The target is a zinc-binding protein from Candidatus Firestonebacteria.

Target sequence: MADCGCGGSCKEKVLFACSGAADVGELSDKVARKLRKDGFGKMSCLIGIGAKLDSFLQTAKNSNTIVIDGCSVNCGKKAVEAAGIAANIITLTEMGMEKGKTPVNDELVNKTAESIKKSFE

Starting minibinder sequence: SYPVIDNLMDNYDDAEQLVASFKRIVRIMVGMGQVTPEEAEDMAREFERRAKRWAAERGQPFPGMN

Predicted complex (target, then binder):
């Protein structure tokens, strides 16, 4: 359902997380899943973008795409850019989280998800 | 100096995207309590000075902070 009154794109939000092996990658995954459970957006698979699978690319191109990367390698950002997909990029280590020193717990997941939602308001 | 500014400038090549990303990241940082609103204002002043130069070097108009 489109939401034209939100002050942003009327398109549905679709979330991709890097879901990498490090703690910040785990955080990216859990934050995206929390956002989906909260009804903020739908979640899709970043590997589908990386593999250039047409259905994933078309969904991302037709949506308000949000990429949550754990670290500055920015695998998600690079994947959507390589496919010509405009996206809102959030990189957790750019916000002061440190790879290897970020305890992934419910408090941090909830706080991060809530702050991301508010940044789109 | 603010590492978030350096990191963003290293990862973008479009001034509108750079500014939009900065504004969102700082909003998130304030909401999480990582920076105070006063620190966010200082970050924005520093970012604006550097982003104007960054855009000019690339032949791009500066989109403003608002």
């Amino acid at each position: 359902m489109a939401d034209c009154g939100c002050g942003g794109s009327c398109k549905e939000k679709v979330l991709f997380a890097c879901s990498g092996a490090a703690d910040v990658g785990e955080l990216s995954d859990k934050v995206a899943r929390k956002l989906r459970k909260d009804g903020f957006g739908k979640m899709s698979c970043l590997i589908g973008i990386g593999a250039k699978l047409d259905s994933f690319l078309q969904t991302a191109k037709n949506s308000n795409t949000i990429v949550i990367d754990g670290c500055s390698v920015n695998c998600g950002k690079k994947a959507v850019e390589a496919a010509g997909i405009a996206a809102n990029i959030i990189t957790l280590t750019e916000m002061g989280m440190e790879k290897g020193k970020t305890p992934v717990n419910d408090e941090l997941v909830n706080k991060t998800a809530e702050s991301i939602k508010k940044s789109f308001e | 100096s603010y590492p978030v500014i350096d990191n963003l400038m290293d990862n973008y090549d479009d001034a509108e995207q750079l500014v939009a990303s900065f504004k969102r990241i700082v909003r998130i940082m304030v909401g999480m309590g990582q920076v105070t609103p006063e620190e966010a204002e200082d970050m924005a002043r520093e970012f604006e000075r550097r982003a104007k130069r960054w855009a000019a070097e690339r032949g791009q108009p500066f989109p403003g902070m608002n």

All structures and effects on binding described here are computed, not measured.

## Candidate 1

Put simply, V to F at position 4, N to Q at 11 and I to H at 28 are predicted to make the binder stick much less tightly. No reliable pose emerges. Binder I28 lay against the target's I90, M95 and I116, a greasy patch that probably suits polar histidine poorly, though the other changes may contribute.

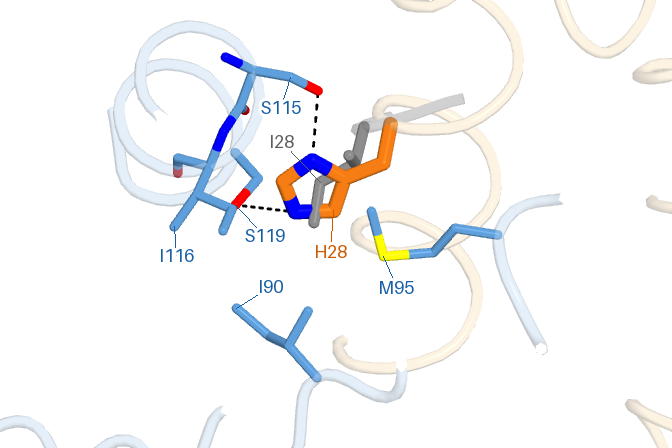
I to H at 28 near target I90, M95 and I116, with the old side chain gray, the new one orange and target residues blue. Only one of the repeated predictions is pictured each time, with dashes for its possible hydrogen bonds; the text follows the consensus of the predictions, so the two can differ.

## Candidate 2

The variant with D to E at position 10 and G to N at 31 is predicted to enhance affinity, and becomes the current lead. Glycine only grazed the target's S115, whereas asparagine rests against it and hydrogen-bonds to its backbone. That is the likelier source of the gain, since neither acid at 10 holds a contact.

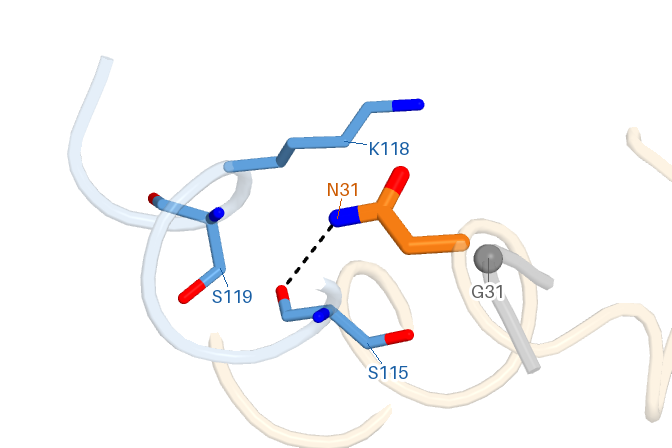
G to N at 31, with target S115, K118 and S119.

## Candidate 3

Here's what R to M at position 24 and I to V at 28 do in the model: they lower affinity sharply. The binder can no longer be placed with confidence. Methionine cannot reproduce arginine's hydrogen bonds to the target's N88 and S119 backbone, and valine offers the hydrophobic patch one carbon fewer. Either could be responsible.

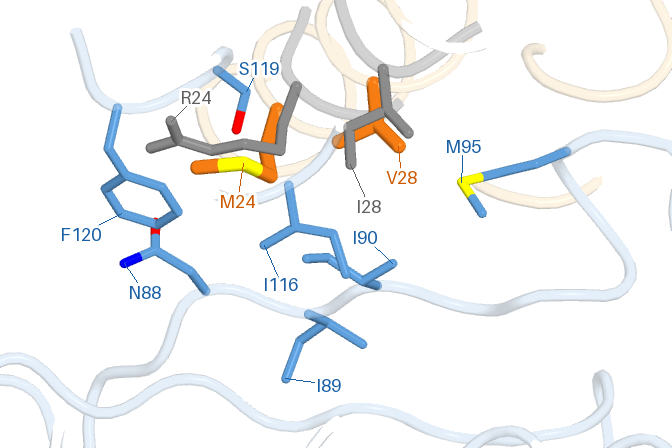
I to V at 28 and R to M at 24, with target N88, I90, M95 and F120.

## Candidate 4

With V to I at position 4 and R to E at 24, the binder is predicted to fall far short of the current lead. Its pose is uncertain. Binder V4 only brushed the target's E94, so suspicion falls on glutamate, which would bring a negative charge and a shorter reach to the site beside target F120.

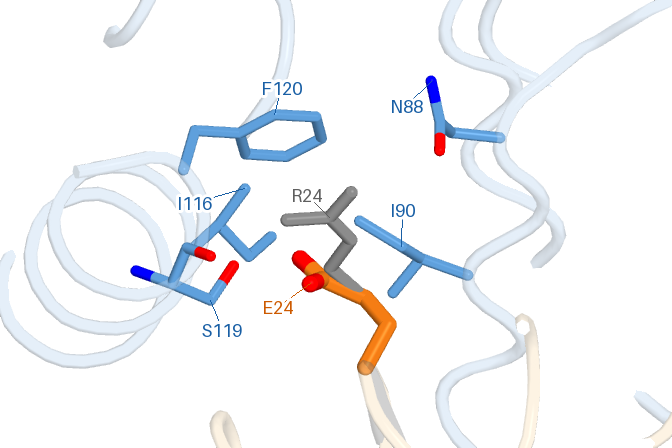
R to E at 24, laid onto the earlier design's pose, with target N88, S119 and F120.

## Candidate 5

Changing N to G at position 7, R to Q at 24 and M to L at 32 is expected to loosen binding greatly. No dependable complex results. Binder M32 lay among the target's M97, K111, T112 and S115, where branched leucine may fit less well. Glycine could also weaken the first helix, and glutamine shortens the reach at 24.

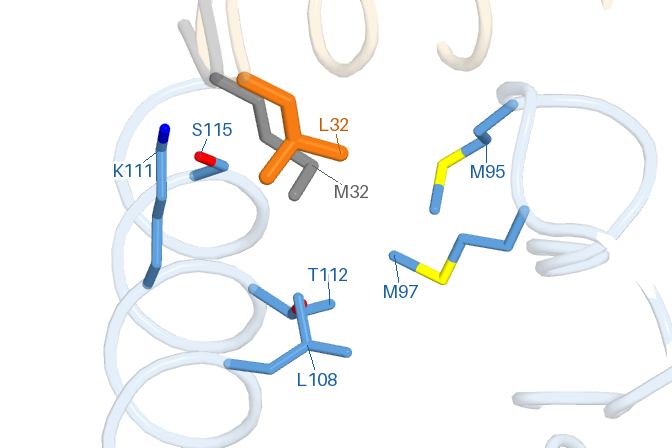
M to L at 32, with target M97, K111, T112 and S115.

## Candidate 6

The combination of N to H at position 11, I to N at 25 and E to R at 41 is modelled as affinity-enhancing, and becomes the current lead. Binder N11 made a backbone hydrogen bond to target K77. Histidine instead touches A86 and I89 and hydrogen-bonds to E81 and the A87 backbone. Binder N25 gives up contact with target I90 but keeps M95 and bonds to the backbone of I89, in a strand. R41 stays clear of the target.

Elsewhere, binder E10 gains a salt bridge to target K77, and N7 reaches K77 and T91, while Y12, R24 and I28 each lose a contact. The gain may reflect this whole rearrangement.

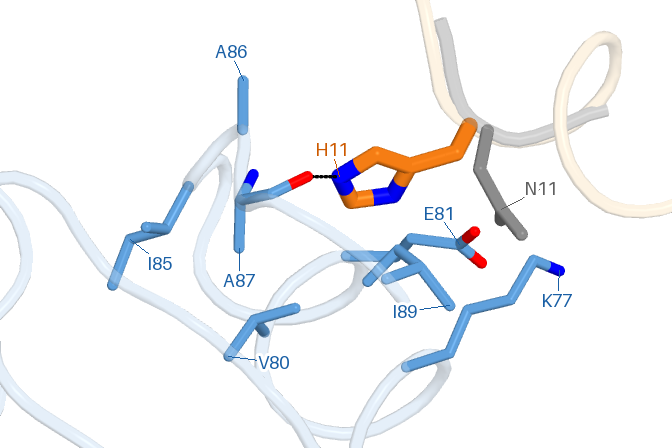
N to H at 11, with the old binder laid onto the new pose, near target E81, A86, A87 and I89.

## Candidate 7

Together, Q to R at position 17, R to M at 24, V to L at 30 and D to A at 42 raise predicted affinity. All four carry forward. Binder M24 trades a hydrogen bond to the target's N88 for a snug fit against N88, I90 and F120, a largely nonpolar site. R17 bonds to the backbone of target A86, which glutamine only skimmed. Positions 30 and 42 make no lasting contact. Methionine's acceptability here casts suspicion on V28 in candidate 3, although the surrounding sequence differs.

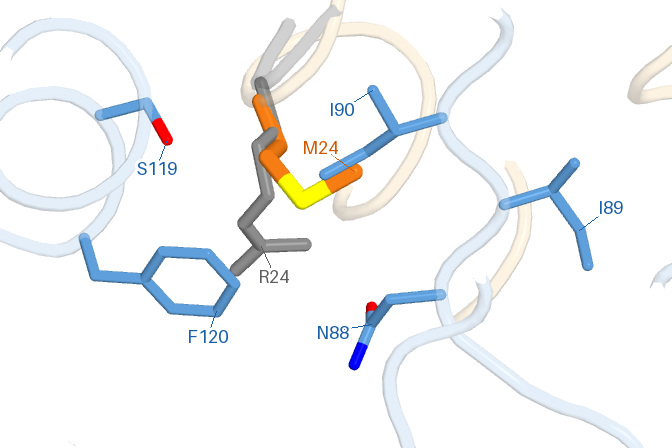
R to M at 24, with target N88, I90 and F120.

## Candidate 8

With E to F at position 10, Y to R at 12, R to Y at 27 and N to G at 31, the binder is predicted to do far worse than the current lead. It loses the salt bridge to target K77 and hydrogen bonds to the backbones of A87, S119 and S115. Binder H11 also loses its bond to target E81. New bonds from R12 to the target's E81 backbone, and from N7 to N74 and E94, apparently cannot compensate.

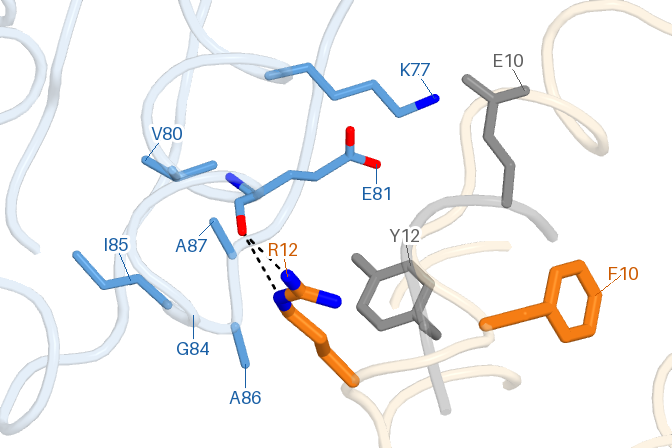
Y to R at 12 and E to F at 10, with target K77, E81 and A86.

## Candidate 9

Changing N to M at position 7 and E to D at 38 should, by prediction, leave the binder sticking about as tightly as before. The current lead stays. Methionine gives up a hydrogen bond to the target's K77 but lies along both K77 and I89, plausibly an even trade. Position 38 is off the interface.

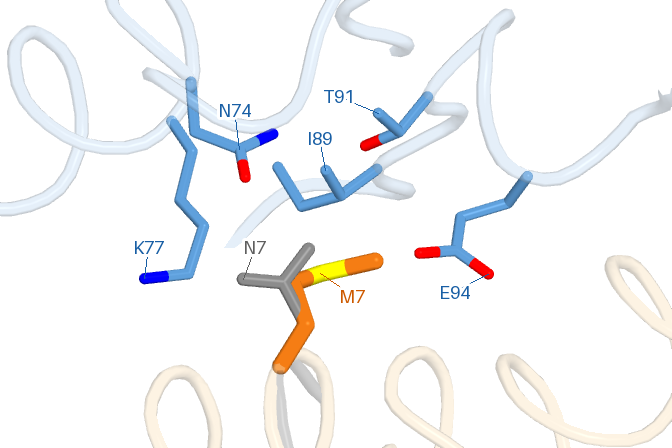
N to M at 7, with target K77 and I89.

## Candidate 10

The variant with E to I at position 10 and M to R at 24 is computed to be strongly affinity-lowering. Isoleucine cannot form the salt bridge to target K77. Arginine regains its bond to N88 but leaves I90, and binder H11 and R17 lose contacts with target A86. Earlier leads carried R24, so the missing salt bridge may be the larger cost.

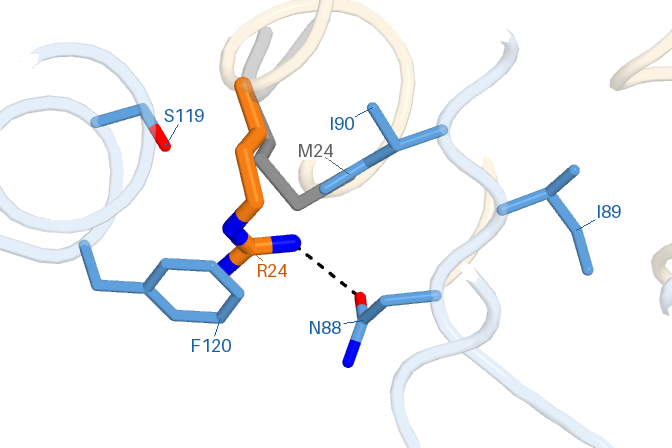
M to R at 24, with target N88, I90, S119 and F120.

## Candidate 11

Here, N to M at position 7 and Y to F at 12 raise modelled affinity, giving a new current lead. Binder M7 again lies along the target's K77 and I89. Phenylalanine drops tyrosine's hydrogen bond to the A87 backbone and sits against both A86 and A87. Since M7 brought no gain in candidate 9, F12 probably helps, perhaps because a plain ring suits two alanines.

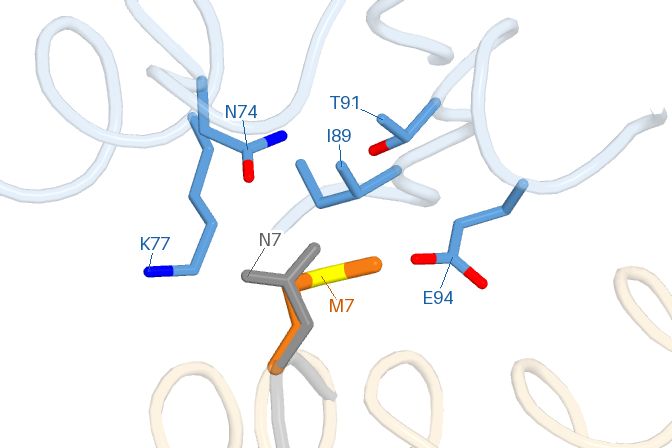
N to M at 7, with target K77, I89 and T91.

## Candidate 12

With E to D at position 10, H to Y at 11, F to L at 12 and M to W at 24, the binder is expected to trail the current lead by far. No trustworthy pose remains. Aspartate may be too short to reach target K77, tyrosine may not reproduce histidine's bonds to E81 and A87, and tryptophan may crowd I90 and F120. These effects cannot be separated.

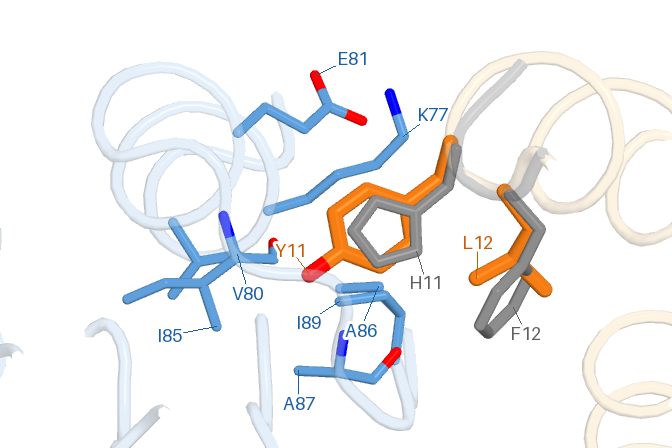
H to Y at 11 and F to L at 12, laid onto the earlier design's pose, with target E81, A86 and A87.

## Candidate 13

Put simply, M to R at position 24 and I to V at 28 make the predicted grip much weaker. The binding mode becomes unclear. Both original side chains touched the target's I90, so the pair probably strips away hydrophobic cover. V28 has now fared badly beside both methionine and arginine at 24, suggesting that isoleucine's extra carbon matters.

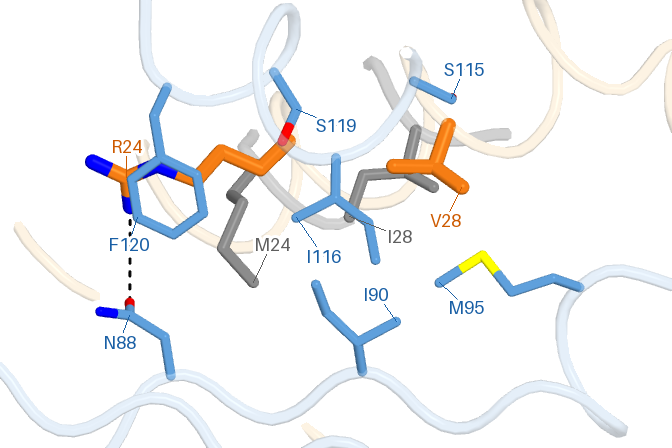
I to V at 28 and M to R at 24, with target I90, M95, I116 and F120.

## Candidate 14

The variant with M to L at position 24, M to W at 32 and Q to S at 34 is predicted to be affinity-lowering. Tryptophan adds contacts with the target's G96 and L108 and hydrogen bonds with T112 and S115, while serine bonds to the M95 backbone. However, binder L24 loses target I90, and I28 loses S119. Tryptophan's bulk may shift the helix, but the contacts do not clearly explain the decline.

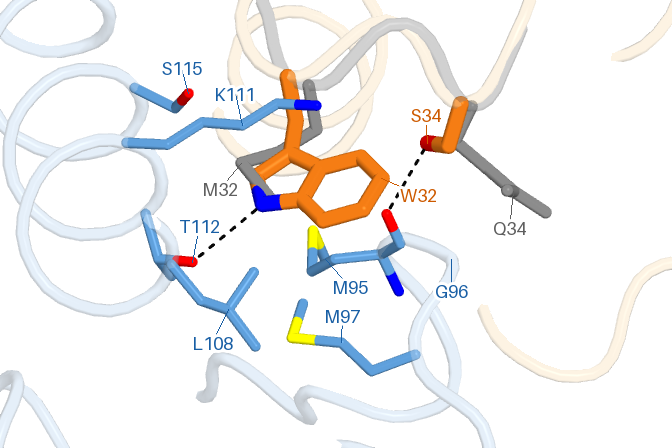
M to W at 32 and Q to S at 34, with target M95, G96, L108 and T112.

## Candidate 15

Changing H to P at position 11, M to F at 24, I to T at 28 and Q to R at 34 lowers computed affinity steeply. The model finds no convincing placement. Proline would strain the first helix and remove histidine's bonds, while threonine puts a hydroxyl against the target's I90 and M95. The roles of F24 and R34 are unknown.

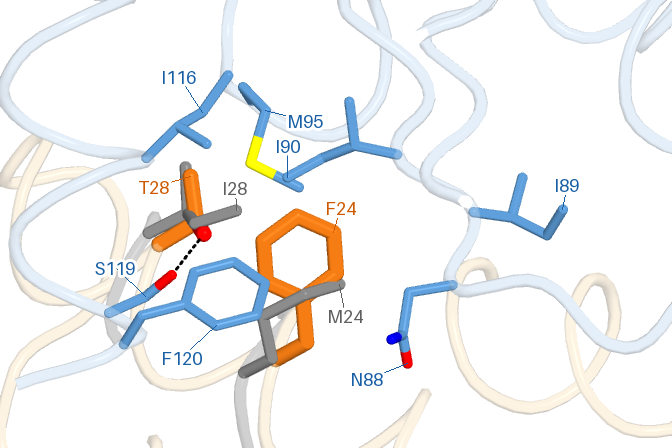
M to F at 24 and I to T at 28, with target I90, M95 and F120.

## Candidate 16

With M to H at position 29 and M to S at 32, the binder is predicted to underperform the current lead by a wide margin. Its position is unresolved. The two methionines covered the target's M95 and M97, respectively, and shorter, polar replacements probably leave that surface poorly covered.

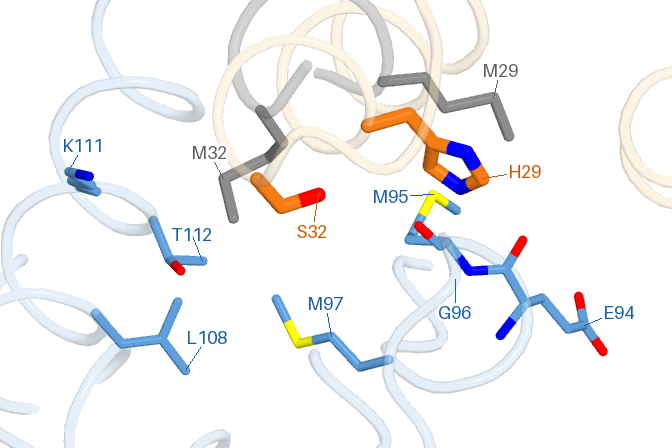
M to S at 32 and M to H at 29, with target M95, M97 and K111.

## Candidate 17

Changing S to G at position 21 and M to K at 24 is expected to make the binder stick far less tightly. Again no pose is credible. Serine only grazed the target's N88 and I89, but glycine may destabilize the second helix. Lysine brings a charge beside I90 and F120 without arginine's broad hydrogen-bonding group.

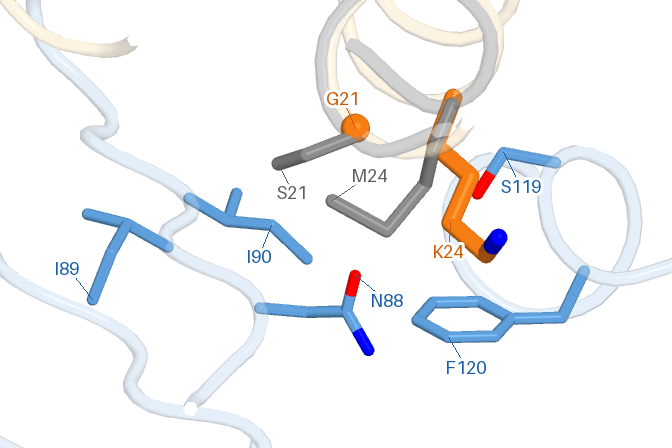
M to K at 24 and S to G at 21, with target N88, I90 and F120.

## What the target wants

The best design is candidate 11, which also carries the changes from candidates 2, 6 and 7. It has a confidently modelled interface and is predicted to bind far better than the start.

Final sequence: SYPVIDMLMEHFDDAERLVASFKMNVRIMLNMGQVTPEEARAMAREFERRAKRWAAERGQPFPGMN

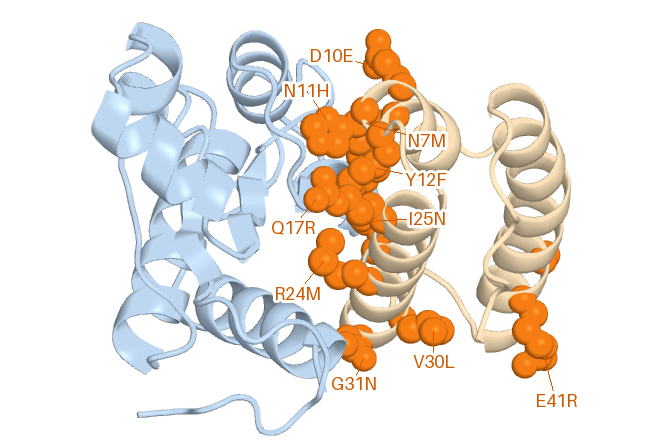
The whole final complex, with the target pale blue, the binder pale orange and side chains that differ from the start as orange spheres.

The predictions favor a second binder helix that covers the target's I90, M95, M97, I116 and F120 with nonpolar side chains: isoleucine at 28 and methionines at 24, 29 and 32. Beside these, asparagines at 25 and 31 bond to the target backbone at I89 and S115.

Around the first helix, they favor glutamate at binder position 10 for target K77, histidine at 11 for E81 and the A87 backbone, and phenylalanine at 12 against A86 and A87. Position 7 accepts asparagine or methionine.

They argue against smaller or polar residues at 28, polar replacements at 29 and 32, glutamate or lysine at 24, loss of the K77 salt bridge, and glycine or proline substitutions within the helices. Extra bulk at 32 brought more contacts without a predicted gain. Every candidate combined several changes, so each preference for a single position remains an inference.